Antibody Fv variants against a bacterial MoaD/ThiS family protein

The target was FIG038648, a bacterial protein of the MoaD and/or ThiS families, possibly represented here by a single domain.

Target sequence: MPKVKIPTPLRQYTGGESQVDVGGGTAGDALGNLATEYPDLKQHLYTGDGKLRSFVNVYKGDEDIRYLDGPDTEVGEGDELSIIPSIAGGRCL

Starting Fv: VH: QVQLVQSGAEVKKPGSSVKVSCKASGYTNTYAFFSWVRQAPGQGLEYLGIIALDDGETNYNEKFKGRVTITADKSTSTAYMELSSLRSEDTAVYYCARIPIPRGPGENKAPVWGQGTMVTVSS VL: DVVMTQSPLSLPVTLGQPASISCRSSQSVEDSEGNSYLYWFQQRPGQSPRRLIYKVSNRDSGVPDRFSGSGSGTDFTLKISRVEAEDVGVYYCMQGKISTPTFGQGTKLEIK

This is the structural model for those sequences.
């Protein structure tokens, strides 16, 4: 299963877990499954209309998925996604 | 070379609103943020807020108590900042800055700034 | 809000001499992994701001190596090893850890 690294500010919503194994063939599926398993995390990853938040960056390895296939980016066994907030943690200027 | 061009100077009366535009040229993708910062005459810098160009998600400085509204038109790579219920202390130069979304977590690219828009609020 | 306090507010310097600007934050701008979200900006007379340094000590592309940043916790410093005429302007520190970034008051650097 792909693994998702949870940033420190969000670990309160994953029971303190720093990383979570999730099912899914794409980055979008993996994040959706993560939010299903941890419902309190959902509002921090998604807007009210179900889109991934633009100020929450998602990396497959060392590349932002926006520069790959976005939510359709393939993920498999041994792959790692990282969630990094853009604003909290210093990328507003 | 990438440039941000802001709309021209404005003179406004207290209680009115102003909308400043910021157009990016030379860009072909929508993976960027636009931030707005202001500077009163002879004073320092003050952050107003940020918008993601691709979907219009915003985050604001709470100090402005809902007076600031930031919007974007991704088809023209243009961000807008509207400040309502203007007061004399809102007299400032308003700057936009475009921040490319980094490709990787270790990447950091400097913002590109607009030329600034003077907004004067007087009776 | 995090208050950023700069000193001095006015800094007259002889050409070719070093300059040092202090920035203090009212609370830590360091995350749990040791990263400090402290930034330096330059504003030349009549121009828009320009970022010089991100995350304490990293120079942006095109920033001369005479500029260096240092510090930790709540105390940070921008140094210019040899001031040149083009360095005239106002320098601002900024914290970017807390969701609303805040700037210092500015330090006006002048050639005396």

The site comprised target T47 and K51 to F55 in loops, N57 and Y59 in strands, a loop and helix patch from D62 to Y67, helical T8, and the C-terminal tail ending at L93. Binder residues carry the prefix HC (heavy chain) or LC (light chain), and unprefixed residues belong to the target. Numbering runs sequentially along each chain rather than following an antibody scheme. Every structure and outcome here was computed, and none was measured.

Mutant 1. HC N108->D, in CDR-H3, was predicted to be harmless but no help. The asparagine had only grazed target R91, and the aspartate found no lasting partner, despite its complementary charge. The starting Fv remained the working design.

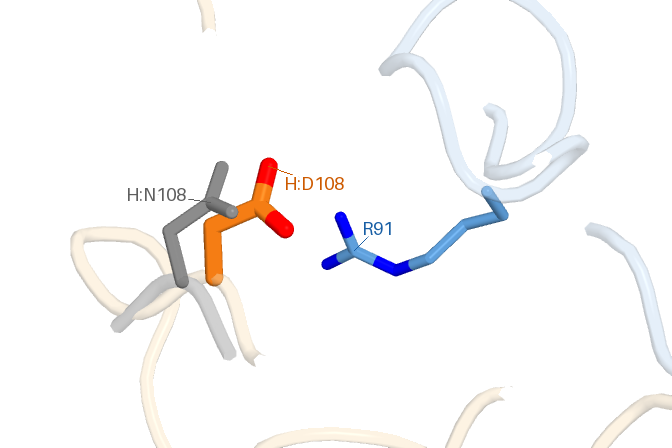
HC N108->D beside target R91, with the old side chain gray, the new one orange and target residues blue. The close-ups each come from a single predicted structure, whose polar contacts are dashed; a bond that most other predictions lack is treated as absent in the text.

Mutant 2. LC P101->K, in CDR-L3, came out level in the prediction and was not kept. Like the proline, the lysine rested against target C92, and it added a hydrogen bond to the I87 backbone. The cost of restraining a flexible, charged side chain may have offset that bond.

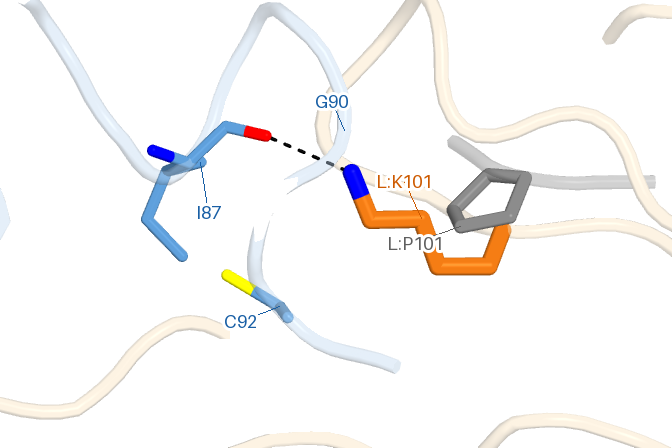
LC P101->K with target I87, G90 and C92.

Mutant 3. LC Y37->W, in CDR-L1, was expected neither to help nor to hurt, and the tyrosine stayed. The larger ring extended the contact from target G89 to G90 as well, but covering more of these glycines apparently mattered little.

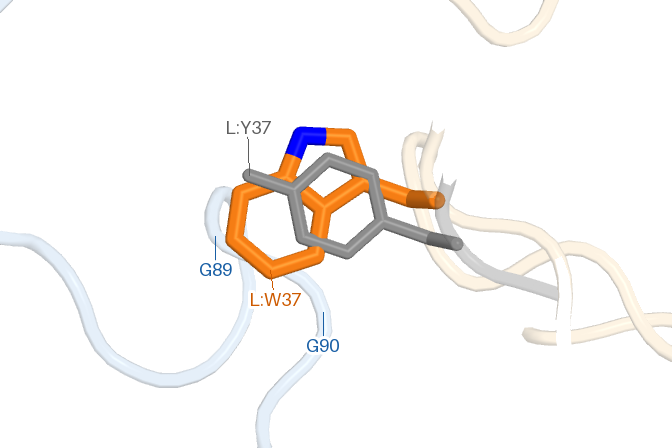
LC Y37->W with target G89 and G90.

Mutant 4. HC I101->E, in CDR-H3, had a strongly negative predicted effect and was dropped. The isoleucine had lain against target R66 while its backbone hydrogen-bonded to Y67. The mutant could not be placed reliably, so its contacts were unknown. Although glutamate might seem a natural partner for arginine, this position probably needed nonpolar surface, and the nearby target D64 may have repelled an acid.

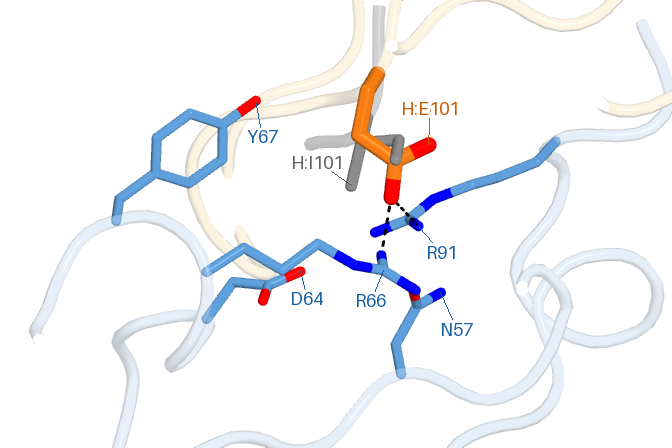
HC I101->E with target N57, D64, R66, Y67 and R91.

Mutant 5. HC R103->D, in CDR-H3, left the Fv less likely to bind, by the model, and was set aside. The arginine had formed a salt bridge with target E63, made a backbone-to-backbone hydrogen bond with D64 and leaned on Y67. Aspartate kept only the Y67 contact. A short, negative side chain seemed poorly suited to this acidic loop.

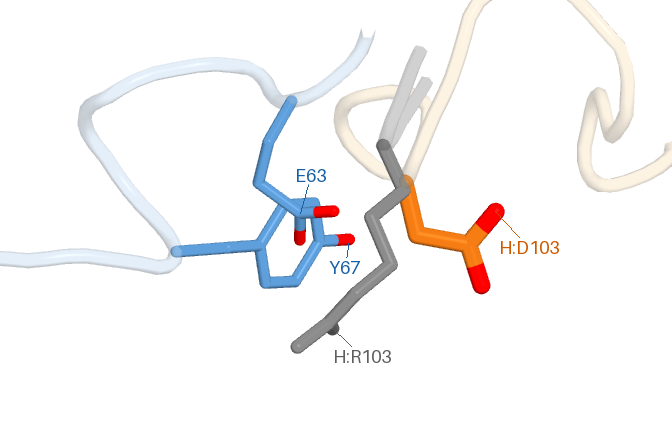
HC R103->D with target E63 and Y67.

Mutant 6. HC I101->F had a neutral predicted effect and was not adopted. Phenylalanine preserved both the packing against target R66 and the backbone bond to Y67, although some contacts elsewhere lapsed. Beside the glutamate result, this suggested that hydrophobic character mattered more here than exact shape.

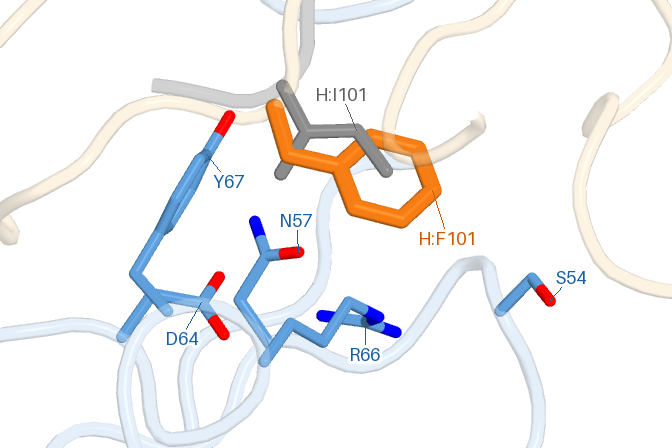
HC I101->F with target S54, N57, D64, R66 and Y67.

Mutant 7. HC I99->W, in CDR-H3, came out about even with the working design, which stayed as it was. The isoleucine had touched target C92, whereas tryptophan lay against G89 and G90 in a shifted pose. HC S35 lost its hydrogen bond to the C92 backbone, and HC V37 lost contact with L93. The added bulk appeared to trade one hold on the tail for another.

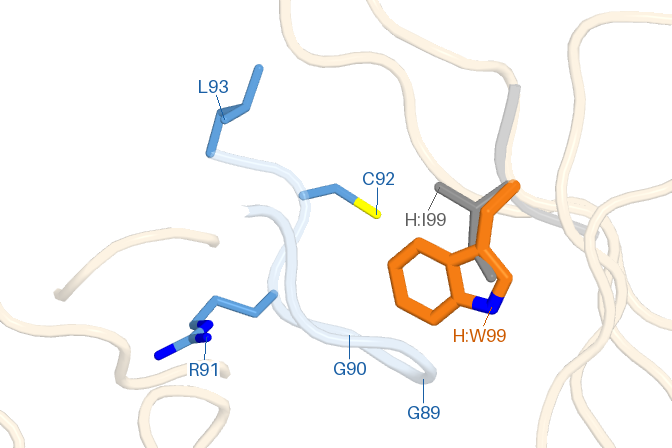
HC I99->W with target G89 through L93.

Mutant 8. LC Y39->F, in CDR-L1, was predicted to be harmless and was not carried forward. Removing the hydroxyl replaced a hydrogen bond to the target G90 backbone with simple packing, so that bond seemed dispensable.

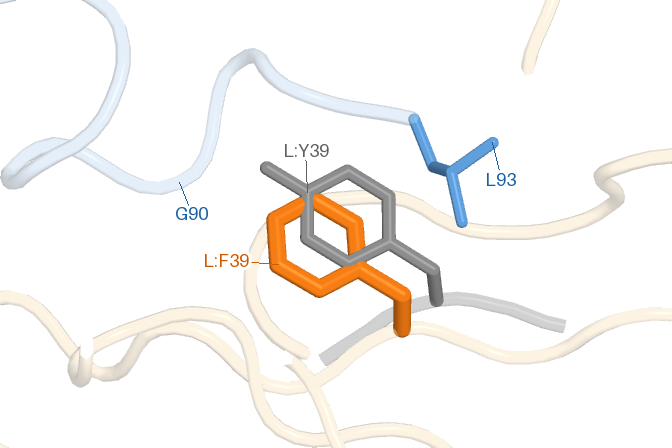
LC Y39->F with target G90 and L93.

Mutant 9. HC E107->R, in CDR-H3, left the prediction essentially unchanged, and the glutamate stayed. It had only brushed target R91, and the arginine made no persistent contact. The position probably lay too far toward the edge for its charge to matter.

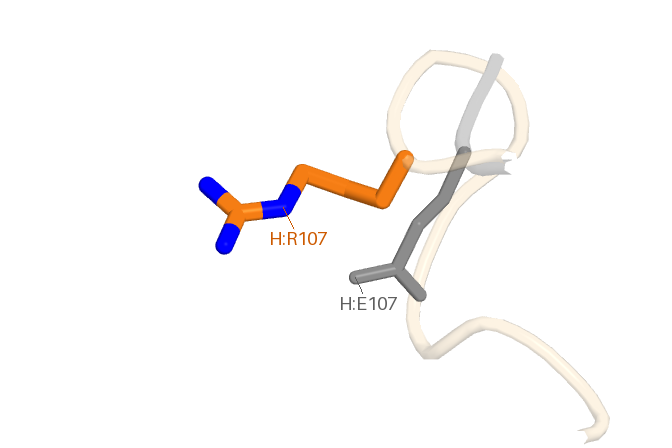
HC E107->R, with no target residue near enough to be drawn.

Mutant 10. With HC A52->G, in CDR-H2, the Fv was about as likely to bind, by the model, and the change was not kept. The alanine methyl had sat against target F55, while glycine scarcely reached S54 or F55. HC D55 engaged S54 more closely, perhaps compensating.

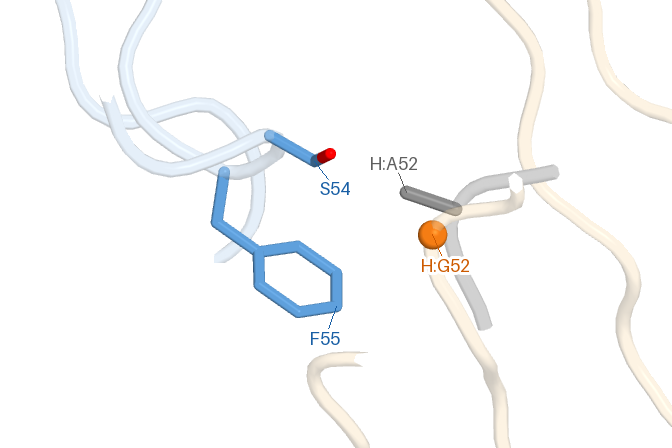
HC A52->G with target S54 and F55.

Mutant 11. HC G104->R, in CDR-H3, came out ahead in the prediction and entered the working design. Glycine had made only glancing contact with target Y59 and D62. Arginine lay along D62 and formed a salt bridge with it, while HC F33 gained contact with R91. Together with the HC R103 result, this suggested that the acidic stretch from D62 to D64 favored long, positive side chains.

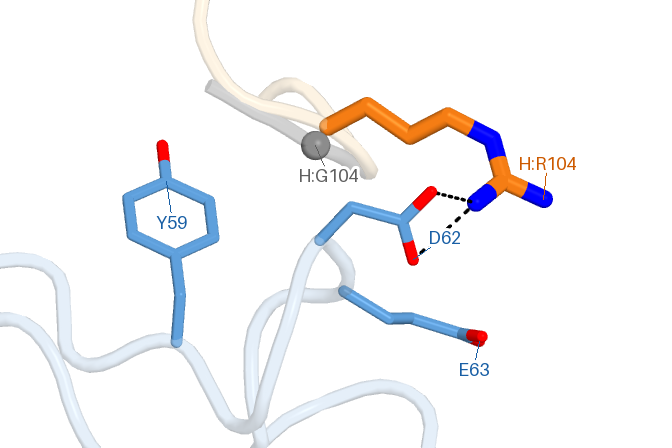
HC G104->R with target Y59, D62 and E63.

Mutant 12. HC I99->K had a positive predicted effect and was kept alongside HC R104. In the working design, isoleucine had offered only nonpolar contact to target C92 and L93. Lysine still packed against L93 and also hydrogen-bonded to the backbones of R91 and L93. Elsewhere, the HC P102 backbone gained a bond to N57, although HC V37 and LC F103 lost touch with L93. Lysine probably suited the tail because its carbon chain could pack while its amine reached backbone oxygens, a combination that neither isoleucine nor tryptophan had provided.

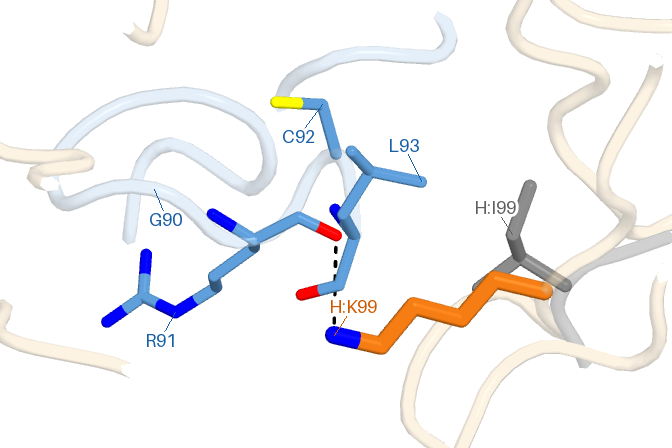
HC I99->K with target G90 through L93.

Mutant 13. HC E57->M, in CDR-H2, was expected to hurt and was discarded. Glutamate had formed a salt bridge with target R53 and rested against F55. Methionine lost both interactions and merely skimmed S54. The charge pair may have been what held the side chain in place for packing.

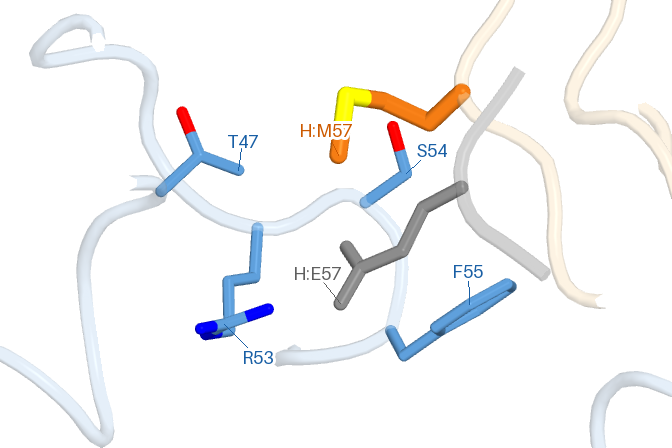
HC E57->M with target T47, R53, S54 and F55.

Mutant 14. HC A52->K was predicted to be very harmful, and the alanine stayed. By this stage alanine made only faint contact with target S54, yet lysine yielded no trustworthy model of the complex. Since glycine had been tolerated earlier, a lack of room was a plausible cause, possibly compounded by repulsion from target R53 and R66. A residue with few contacts was thus not necessarily free to vary.

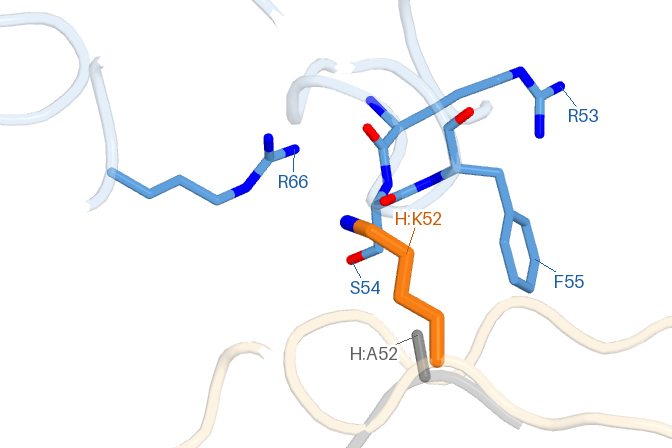
HC A52->K laid onto the earlier design's pose, with target R53, S54, F55 and R66.

Mutant 15. LC Y37->I made no appreciable difference to the prediction and was not retained. The tyrosine no longer had a stable target contact in the working design, and isoleucine only just reached G90. As with tryptophan, the position seemed permissive.

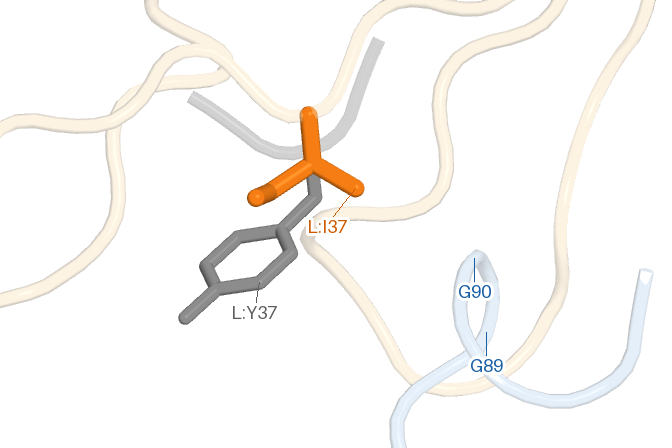
LC Y37->I with target G89 and G90.

Mutant 16. HC D55->L, in CDR-H2, made the Fv more likely to bind, by the model, and joined the working design. Aspartate had hydrogen-bonded to target S54, whereas leucine settled against K51, presumably along its hydrocarbon stem. HC E57 picked up a hydrogen bond to S54 and packing against R53, and HC N59 met A88. The benefit may have come from adding nonpolar contact while a neighbor took over the polar role.

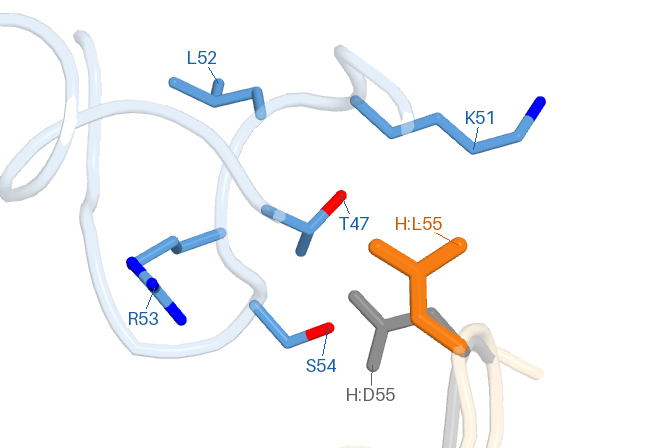
HC D55->L with target T47 and K51 through S54.

The best design was mutant 16, which combined HC G104->R, HC I99->K and HC D55->L. It came out far ahead of the starting Fv in the prediction, with a confidently modelled interface.

Final Fv: VH: QVQLVQSGAEVKKPGSSVKVSCKASGYTNTYAFFSWVRQAPGQGLEYLGIIALDLGETNYNEKFKGRVTITADKSTSTAYMELSSLRSEDTAVYYCARKPIPRRPGENKAPVWGQGTMVTVSS VL: DVVMTQSPLSLPVTLGQPASISCRSSQSVEDSEGNSYLYWFQQRPGQSPRRLIYKVSNRDSGVPDRFSGSGSGTDFTLKISRVEAEDVGVYYCMQGKISTPTFGQGTKLEIK

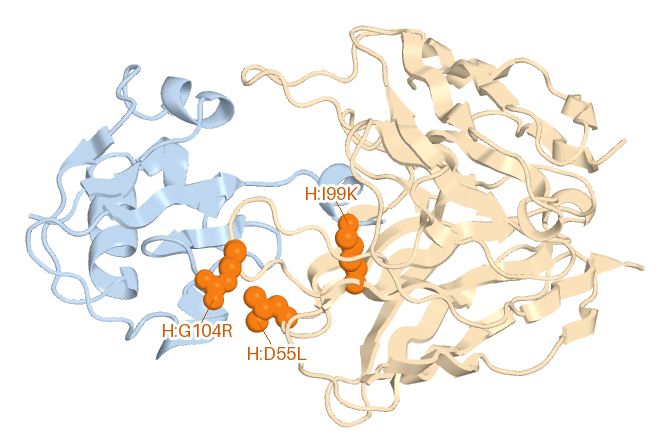
The whole final complex, with the target pale blue, the binder pale orange and the side chains that differ from the start as orange spheres.

The predictions favored a binder that held three parts of this target. At the tail, framework residues including HC Y47, HC W113 and LC F41 surrounded C92 and L93, while HC S35, LC R51 and LC G96 bonded to the backbone. Here the preferred residue at HC 99 was lysine, able both to pack and to donate hydrogen bonds.

Along target D62 to Y67, the model favored a hydrophobic residue at HC 101 and arginines at HC 103 and HC 104. The HC R104 salt bridge was not among the final model's contacts, so the reason for its benefit remained less certain. Along K51 to F55, the preferences were leucine at HC 55, glutamate at HC 57 to pair with R53, and a small residue at HC 52.

The changes to avoid, by prediction, were above all an acid at HC 101 or a long, charged side chain at HC 52, followed by charge reversal at HC 103 or loss of the acid at HC 57. The changes tried at HC 107, HC 108, LC 37, LC 39 and LC 101 were expected to matter little.